# Designing a nanobody against cytochrome b-c1 complex subunit 6

The target is cytochrome b-c1 complex subunit 6 from Tylenchoidea.

Target sequence: MSEKKYEEGVDPITFFREQCALEKKAINLKEILETCNERVRANPDSGESCHMEMTDYVHFLDHCAMPKAFKHLK

Starting nanobody, numbered sequentially: EVQLVESGGGLVQPGRSLTLSCAASGSSFGIYIFGWYRQAPGKQRELVAAIIDNEGRSADSVKGRFTISRDNAKNSIYLQMNSLRPEDTALYYCARYSGYFDSLDYWGQGTQVTVSS

This is the structural model for those sequences.
């Protein structure tokens, strides 16, 4: 009984972004991002940023959540 | 810091049209979802329309009357509101959805739309 169902009164985009974050692809993208963050933290003078990894993660979450959120709007 | 500034609200007669604008500051206008919400007195804030990339969607309650669009060159999001009705009277907010772990939402101050005879 771990699956959450959408309930009225909750912001639908926020709710479905949280659900999409549980998908395997989102977990993998988040792990790639966190690995990049750890690398940059360990070597701050490298000049590396994690912008691309962040963009990949956000892109997935938002494209997953958008259609689901509007399916539940009246 | 990202700031969102709504404009274009006003008092209009039923059946008329308005265009709301949302100007986003900063260089991260990009690929994020932008949304329009509204809150009428005594009611909960509701999502009205949202856009990601160039694909906009509207809630069923306003489908066919409200259209969301964006202009990336001006860092702006628009809500075209046609066939306005008194029940559309509300404070309209622009929001950007955070892409970070903490899921922070960014909100503007709102622009009032009043539809009355």
């Amino acid at each position: 009984m771990s699956e959450k169902k959408y309930e009225e009164g909750v912001d639908p985009i926020t709710f479905f972004r949280e659900q999409c974050a549980l998908e395997k692809k989102a977990i993998n993208l988040k792990e790639i991002l966190e690995t990049c963050n750890e690398r940059v933290r360990a070597n701050p003078d490298s000049g590396e940023s994690c912008h691309m990894e962040m963009t990949d993660y956000v892109h997935f979450l938002d494209h997953c959540a958008m259609p689901k959120a509007f399916k539940h709007l009246k | 810091e990202v700031q969102l500034v709504e404009s274009g609200g006003g008092l209009v007669q039923p059946g008329r049209s308005l265009t709301l604008s949302c100007a986003a500051s900063g260089s991260s206008f990009g690929i994020y979802i932008f949304g329009w919400y509204r809150q009428a007195p005594g009611k909960q804030r509701e999502l009205v329309a949202a856009i990601i990339d160039n694909e906009g969607r509207s809630a069923d309650s306003v489908k066919g009357r409200f259209t969301i669009s964006r202009d990336n060159a001006k860092n702006s999001i628009y809500l075209q509101m046609n066939s306005l009705r008194p029940e559309d009277t509300a404070l309209y907010y622009c929001a950007r959805y955070s892409g970070y772990f903490d899921s922070l939402d960014y909100w503007g101050q709102g622009t009032q739309v009043t539809v009355s005879s």

None of these binders has been made or assayed, so all structures and binding effects are predictions.

## Round 1: Y32V/S98E

The binder's Tyr32, in CDR1, rests on target Val58, and its Ser98, in CDR3, hydrogen-bonds through the backbone to target Arg17. Predicted binding is reduced. The variant cannot be placed reliably; possibly valine is too short to replace the ring, or glutamate disturbs CDR3.

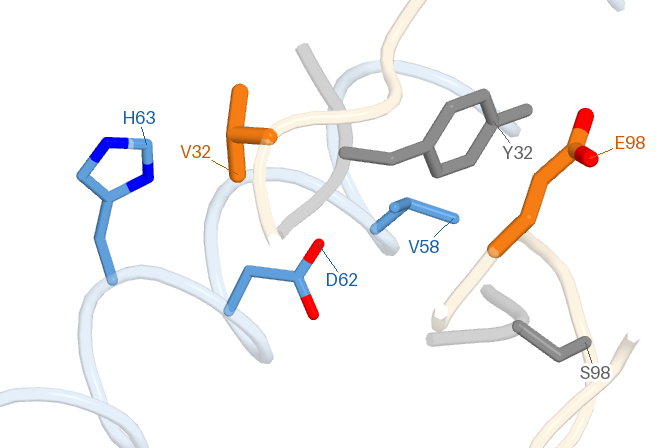
Y32V/S98E with target Val58, Asp62 and His63, showing old side chains in gray, new ones in orange and target residues in blue. These views use one predicted model apiece and draw its polar contacts as dashes; the description keeps to bonds found in a majority of the models.

## Round 2: R57L/G99I

In CDR2, Arg57 lies across target Met66, Pro67 and Phe70, while CDR3's Gly99 skims the target around Arg17 and Val58. Predicted binding is essentially unchanged, and the starting design remains the incumbent. Leu57 keeps Met66 and Phe70, suggesting that this patch needs no positive charge. Ile99 makes little contact, and binder Tyr32 leaves Val58.

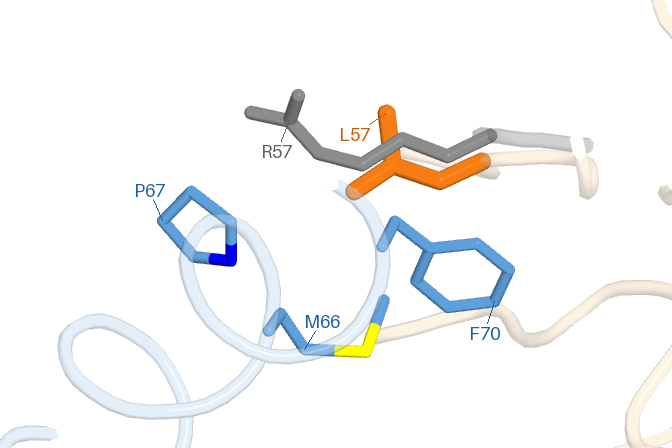
R57L with target Met66, Pro67 and Phe70.

## Round 3: I31V/S58Y

CDR1's Ile31 sits against target Thr55, and CDR2's Ser58 grazes target Phe70. The pair is predicted to improve binding and is carried forward. Val31 only brushes target Asp62, and Tyr58 still just grazes Phe70, so neither explains the gain directly. A new backbone-to-backbone hydrogen bond between binder Asp60 and target Lys74 may contribute.

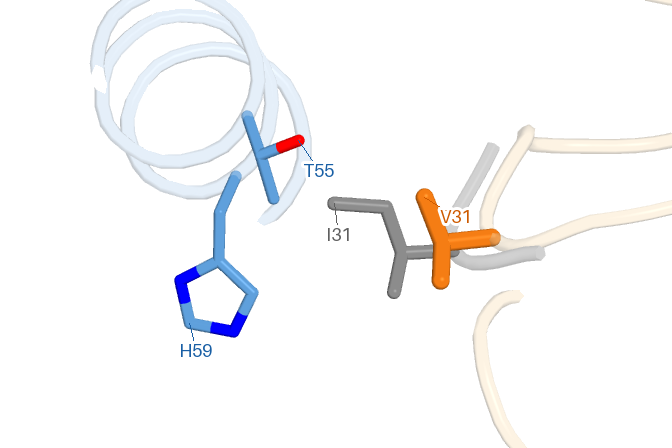
I31V with target Thr55 and His59.

## Round 4: A50I/A59I/Y97F

In CDR2, Ala50 meets target Met66 and Phe70, and Ala59 meets target Leu73. CDR3's Tyr97 touches target Ile13 and hydrogen-bonds to Asp11. The variant is a far poorer predicted binder, with no dependable bound structure. The isoleucines may crowd snug sites, and phenylalanine lacks the hydroxyl for the Asp11 bond.

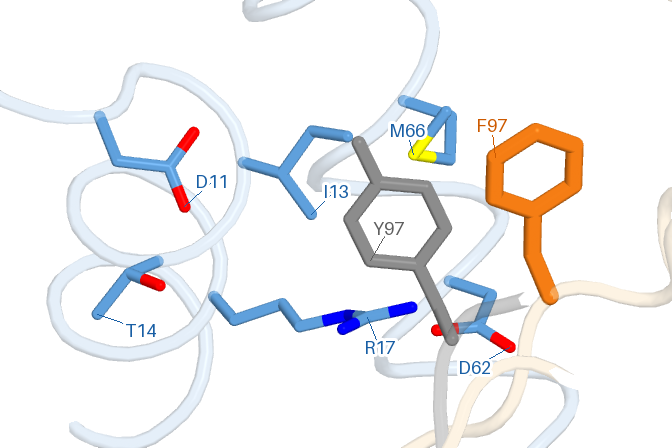
Y97F with target residues including Asp11, Ile13 and Met66.

## Round 5: I33S/R57Y/F101P

CDR1's Ile33 contacts target Ile13, Asp62 and Met66. Binder Arg57 covers target Met66, Pro67 and Phe70, while CDR3's Phe101 now only skirts target Arg17. The combination outperforms the incumbent in silico and replaces it.

Ser33 hydrogen-bonds to Asp62, binder Tyr57 covers the same patch as the arginine, and Pro101 nestles against target Arg17, Glu18, Tyr57 and Leu61. Binder Tyr97 gains Met66, though hydrogen bonds to target His63 and Leu73 disappear. A hydroxyl beside an acid and a ring on a nonpolar patch both make chemical sense, but no mutation can be credited alone.

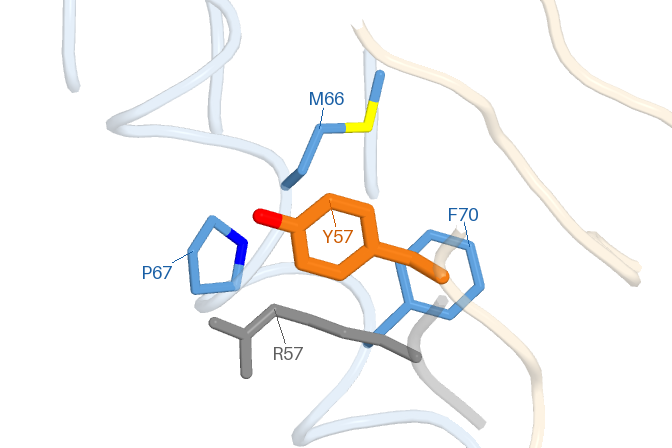
R57Y with target Met66, Pro67 and Phe70.

## Round 6: Y97M/S98Q/D105Q

Within CDR3, Tyr97 touches target Ile13 and Met66, Ser98's backbone binds target Arg17, and Asp105 sits near the like-charged target Asp11. Predicted binding is about the same, so the incumbent stays. Gln98 adds a hydrogen bond to target Thr14, and Gln105 bonds to Asp11. Lost packing may offset this: Met97 misses Met66, and binder Pro101 leaves target Tyr57.

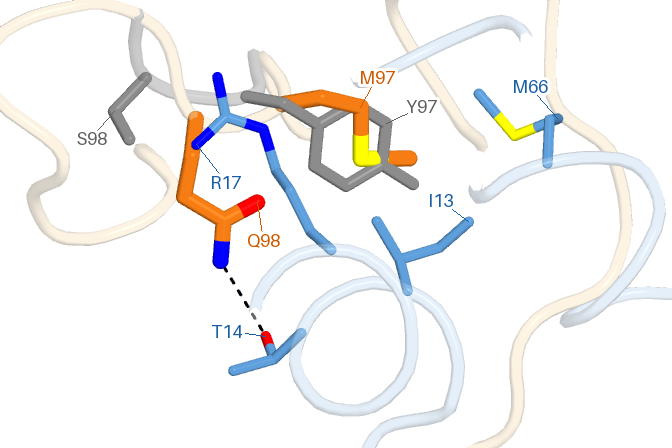
Y97M/S98Q with target Ile13, Thr14, Arg17 and Met66.

## Round 7: Y97I/G99M

Binder Tyr97 spans target Ile13 and Met66, and binder Gly99 lies loosely near target Met54 and its neighbors. These mutations are expected to hurt. Ile97 trades Met66 for target Arg17, and Met99 reaches Met54, but the binder's Tyr100 and Pro101 lose target Leu33 and Tyr57, respectively. CDR3 may settle less favorably despite new hydrogen bonds elsewhere.

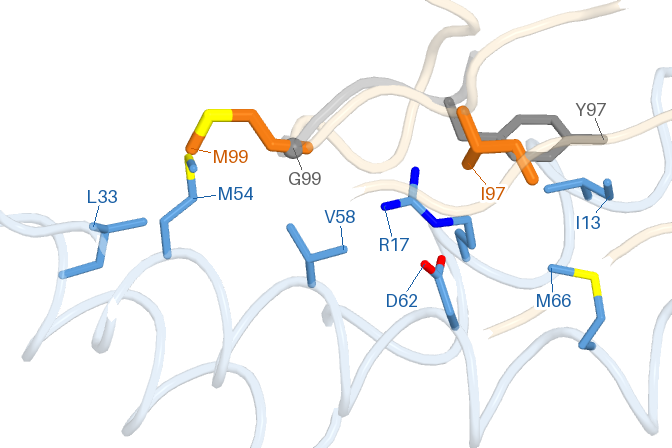
Y97I/G99M with target residues including Ile13, Arg17, Met54 and Met66.

## Round 8: V31N/Y32I

In the incumbent's CDR1, Val31 leans on target Val58 and Tyr32 just reaches target Met54. The variant underperforms in silico. Asn31 contacts target Thr55 instead, and Ile32 finds no lasting partner. Losing the nonpolar contact with Val58 may outweigh the contacts that CDR2 and CDR3 gain.

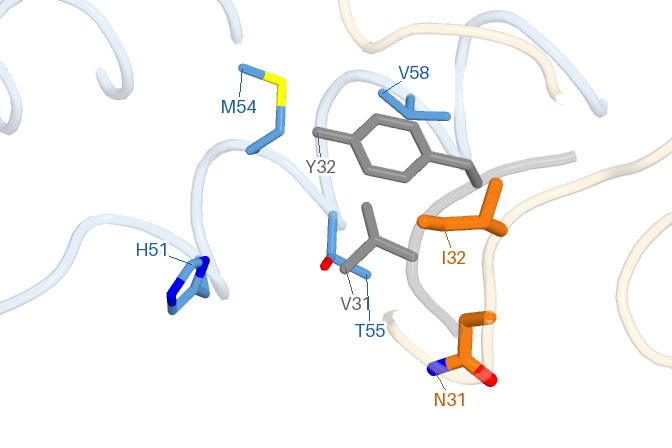
V31N/Y32I with target His51, Met54, Thr55 and Val58.

## Round 9: S28R/A50E/Y100W

CDR1's Ser28 brushes target His51, and binder Ala50 faces target Met66 and Phe70. CDR3's Tyr100 lies among target Lys30, Leu33, Met54 and Tyr57 and hydrogen-bonds to Asn37. Predicted binding is sharply reduced, and the binder's placement is uncertain. Burying Glu50's charge against nonpolar residues is a plausible cause, though the bulkier Trp100 could also interfere.

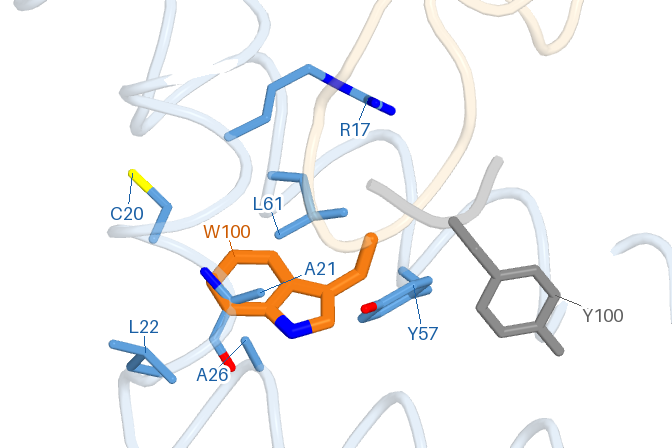
Y100W laid onto the earlier design's pose, with target residues including Arg17, Tyr57 and Leu61.

## Round 10: S33I/Y57E/S98G

Binder Ser33 and the Ser98 backbone hydrogen-bond to target Asp62 and Arg17, respectively, while binder Tyr57 covers target Met66, Pro67 and Phe70. The set is predicted to impair binding severely. Ile33 regains its original packing but cannot bond to Asp62, and Glu57 loses Pro67 while bringing charge to a nonpolar patch. Either could be costly. Gly98 keeps the backbone bond but may loosen the loop.

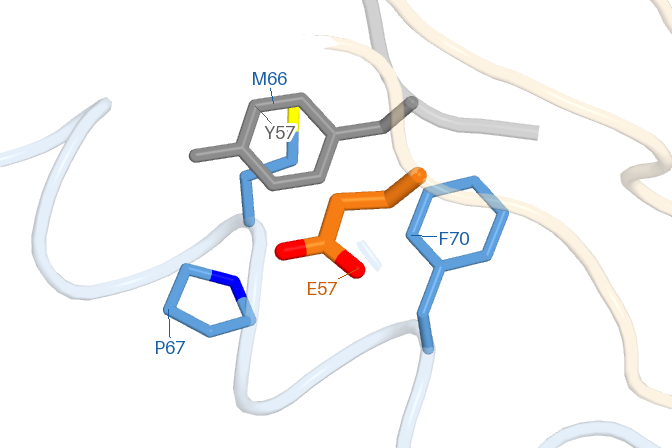
Y57E with target Met66, Pro67 and Phe70.

## Round 11: D53S/P101T

CDR2's Asp53 hovers at the edge of target His59 and His63, and binder Pro101 fits against target Arg17, Glu18, Tyr57 and Leu61. The result is a poorer predicted binder. Neither new residue holds a steady contact. Losing the proline's packing and rigidity seems the likelier cause, since Asp53 has little contact to lose.

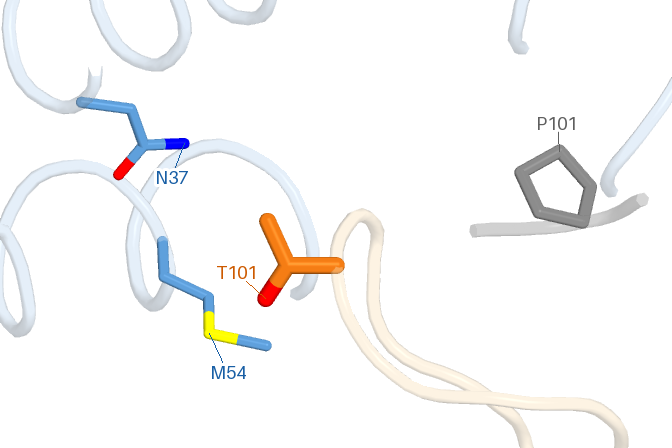
P101T with target Asn37 and Met54, the old binder laid onto the new pose.

## Round 12: A50W/Y57M/P101D

The binder's Ala50 and Tyr57 share target Met66 and Phe70, while its Pro101 occupies the site around target Glu18 and Leu61. Predicted binding is reduced. Trp50 adds target Ile13 and Met57 retains the tyrosine's partners, but Asp101 merely grazes target Arg17. Backbone bonds from binder Asp60 and Ser61 to target Lys74 vanish, perhaps because tryptophan props the surfaces apart.

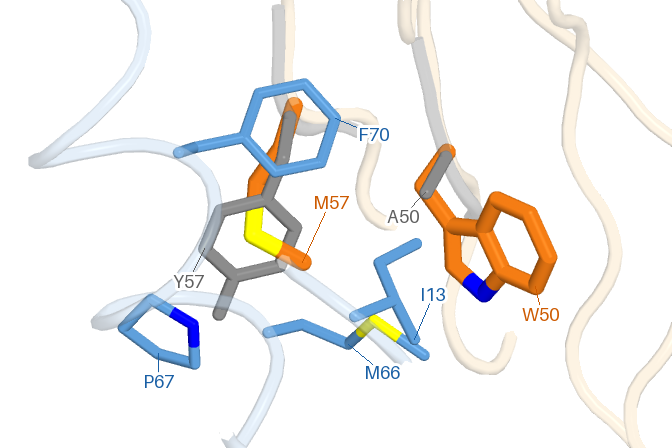
A50W/Y57M with target Ile13, Met66, Pro67 and Phe70.

## Round 13: G99A/Y100H/D105S

In CDR3, Gly99 skims the target around Met54, Tyr100 engages target Lys30, Leu33, Asn37, Met54 and Tyr57, and Asp105 neighbors target Asp11. Predicted binding is roughly unchanged, and the incumbent stays. His100 makes only glancing contacts, Ala99 meets Met54, and Ser105 has no steady partner. The new packing and relief of charge repulsion may compensate for the lost tyrosine.

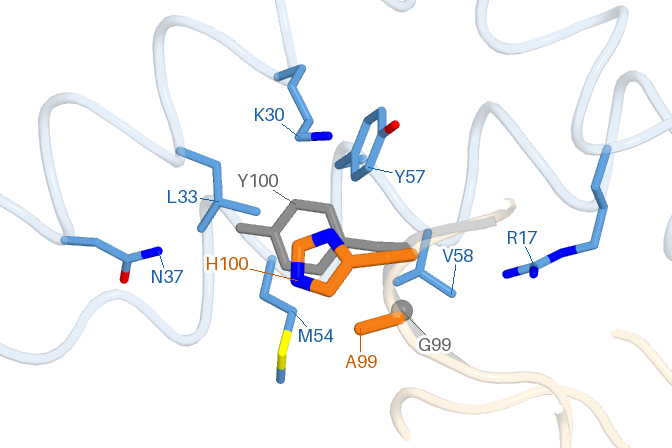
G99A/Y100H with target residues including Lys30, Leu33, Asn37 and Met54.

## Round 14: A50L/S98D

Binder Ala50 abuts target Met66 and Phe70, and binder Ser98 holds target Arg17 through its backbone. The pair is expected to hurt badly, and no trustworthy complex emerges. Leucine may overfill the alanine's space, although an acid at position 98 also accompanies the loss in round 1.

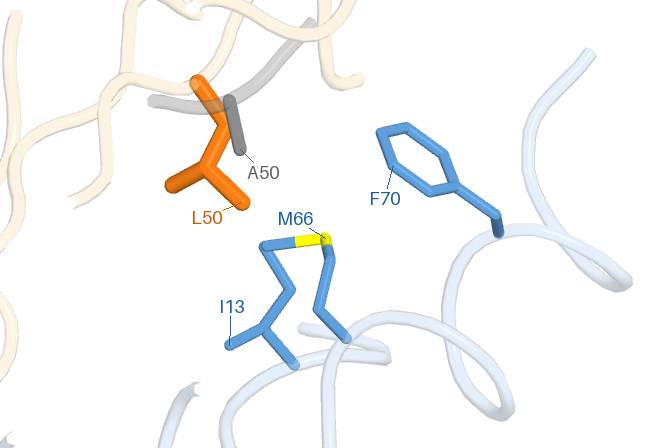
A50L with target Ile13, Met66 and Phe70.

## Round 15: S33Y/S98A

Both binder serines form hydrogen bonds, Ser33 to target Asp62 and Ser98 by its backbone to target Arg17. The variant underperforms heavily in silico. Tyr33 lies against target Val58 and Asp62 without the hydrogen bond, while Ala98 keeps its backbone bond. As in round 10, position 33 appears to favor a small polar residue, but both rounds also remove Ser98.

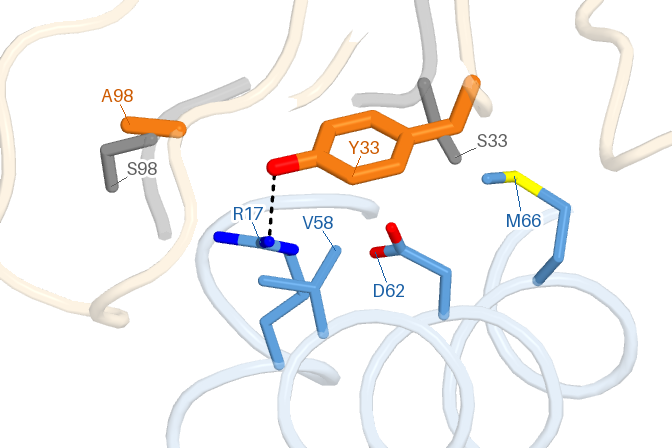
S33Y/S98A with target Arg17, Val58, Asp62 and Met66.

## Round 16: I52V/D53E/G99A

In CDR2, Ile52 contacts target Asp62, His63 and Met66, while Asp53 scarcely reaches target His59 and His63. Binder Gly99 sits lightly near target Met54. Predicted binding is improved, and this variant becomes the incumbent.

Glu53 hydrogen-bonds to both histidines, probably thanks to its longer side chain, and the backbone of binder Val31 also bonds to His59. Val52 and Ala99 keep their predecessors' contacts. Glu53 is thus the likeliest contributor, though it is not tested alone.

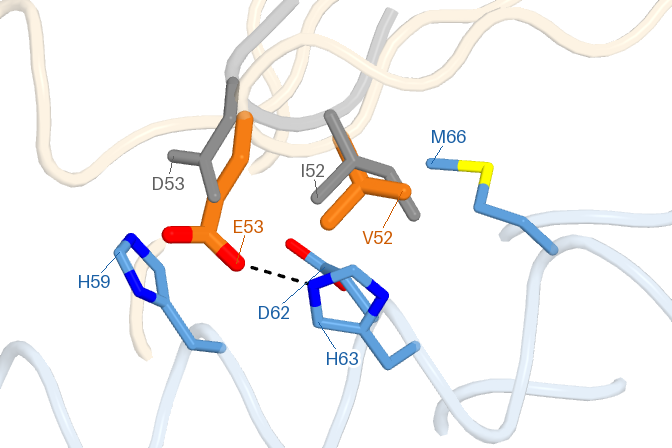
I52V/D53E with target His59, Asp62, His63 and Met66.

## Round 17: A50M/A99E

Binder Ala50 tucks against target Met66 and Phe70, and binder Ala99 lightly touches target Arg17, Met54, Tyr57, Val58 and Leu61. The mutations are predicted to impair binding greatly. Met50 adds target Ile13 and Glu99 presses on Met54, but the binder's Tyr37, Tyr97 and Tyr100 lose packing with target Asp11, Met66 and Lys30, respectively. The added bulk may shift the surrounding interface.

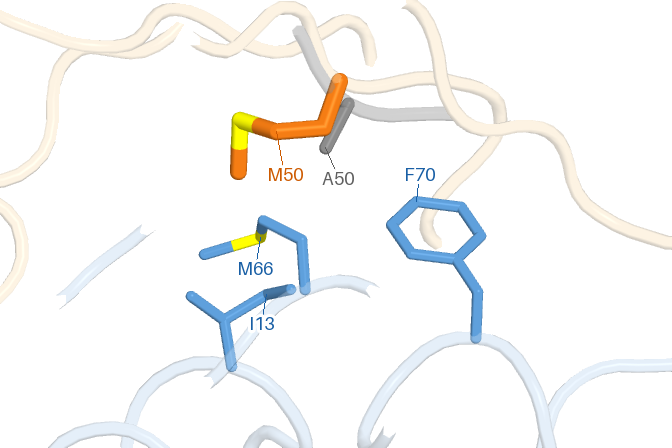
A50M with target Ile13, Met66 and Phe70.

## The best design

The round 16 design, carrying I31V/I33S/I52V/D53E/R57Y/S58Y/G99A/F101P, is the best overall. It is a far better predicted binder than the start, and its interface is modelled with confidence.

Final sequence: EVQLVESGGGLVQPGRSLTLSCAASGSSFGVYSFGWYRQAPGKQRELVAAIVENEGYYADSVKGRFTISRDNAKNSIYLQMNSLRPEDTALYYCARYSAYPDSLDYWGQGTQVTVSS

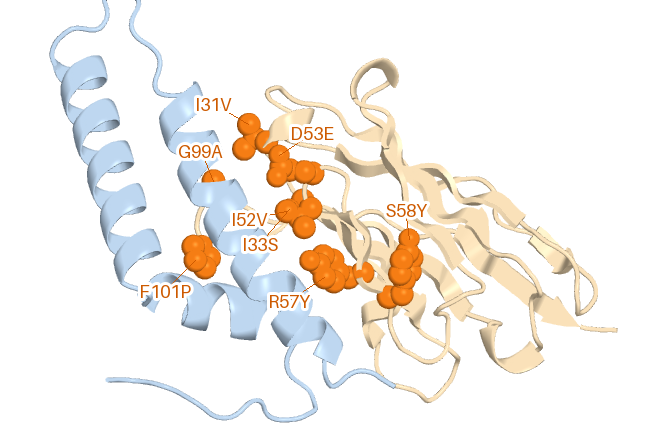
The final complex, with the target in pale blue, the binder in pale orange and side chains that differ from the start as orange spheres.

## What this target wants from a binder

The predictions favor close nonpolar packing on the target's Ile13, Met66, Pro67, Phe70 and Leu73, supplied by binder Leu47, Ala50, Val52, Ala59 and the rings of Tyr57 and Tyr97. Around this patch they favor matched polar partners: the binder's small Ser33 for target Asp62, its long acidic Glu53 for target His59 and His63, and its framework Tyr37 for target Asp11.

Binder Val31 provides a compact nonpolar contact near target Val58. In CDR3, the favored arrangement bonds Ser98's backbone to target Arg17 and seats Pro101 against target Arg17, Glu18 and Leu61. Binder Tyr100 packs broadly but appears replaceable alongside other changes.

Because every mutation comes with others, the preferences at single positions remain inferences. With that caveat, the predictions argue against anything larger than alanine at binder position 50, bulky residues at 33, acids at 57, 98 or 99, and the loss of proline at 101. Extra contacts at one site are not expected to help when they cost the fit elsewhere.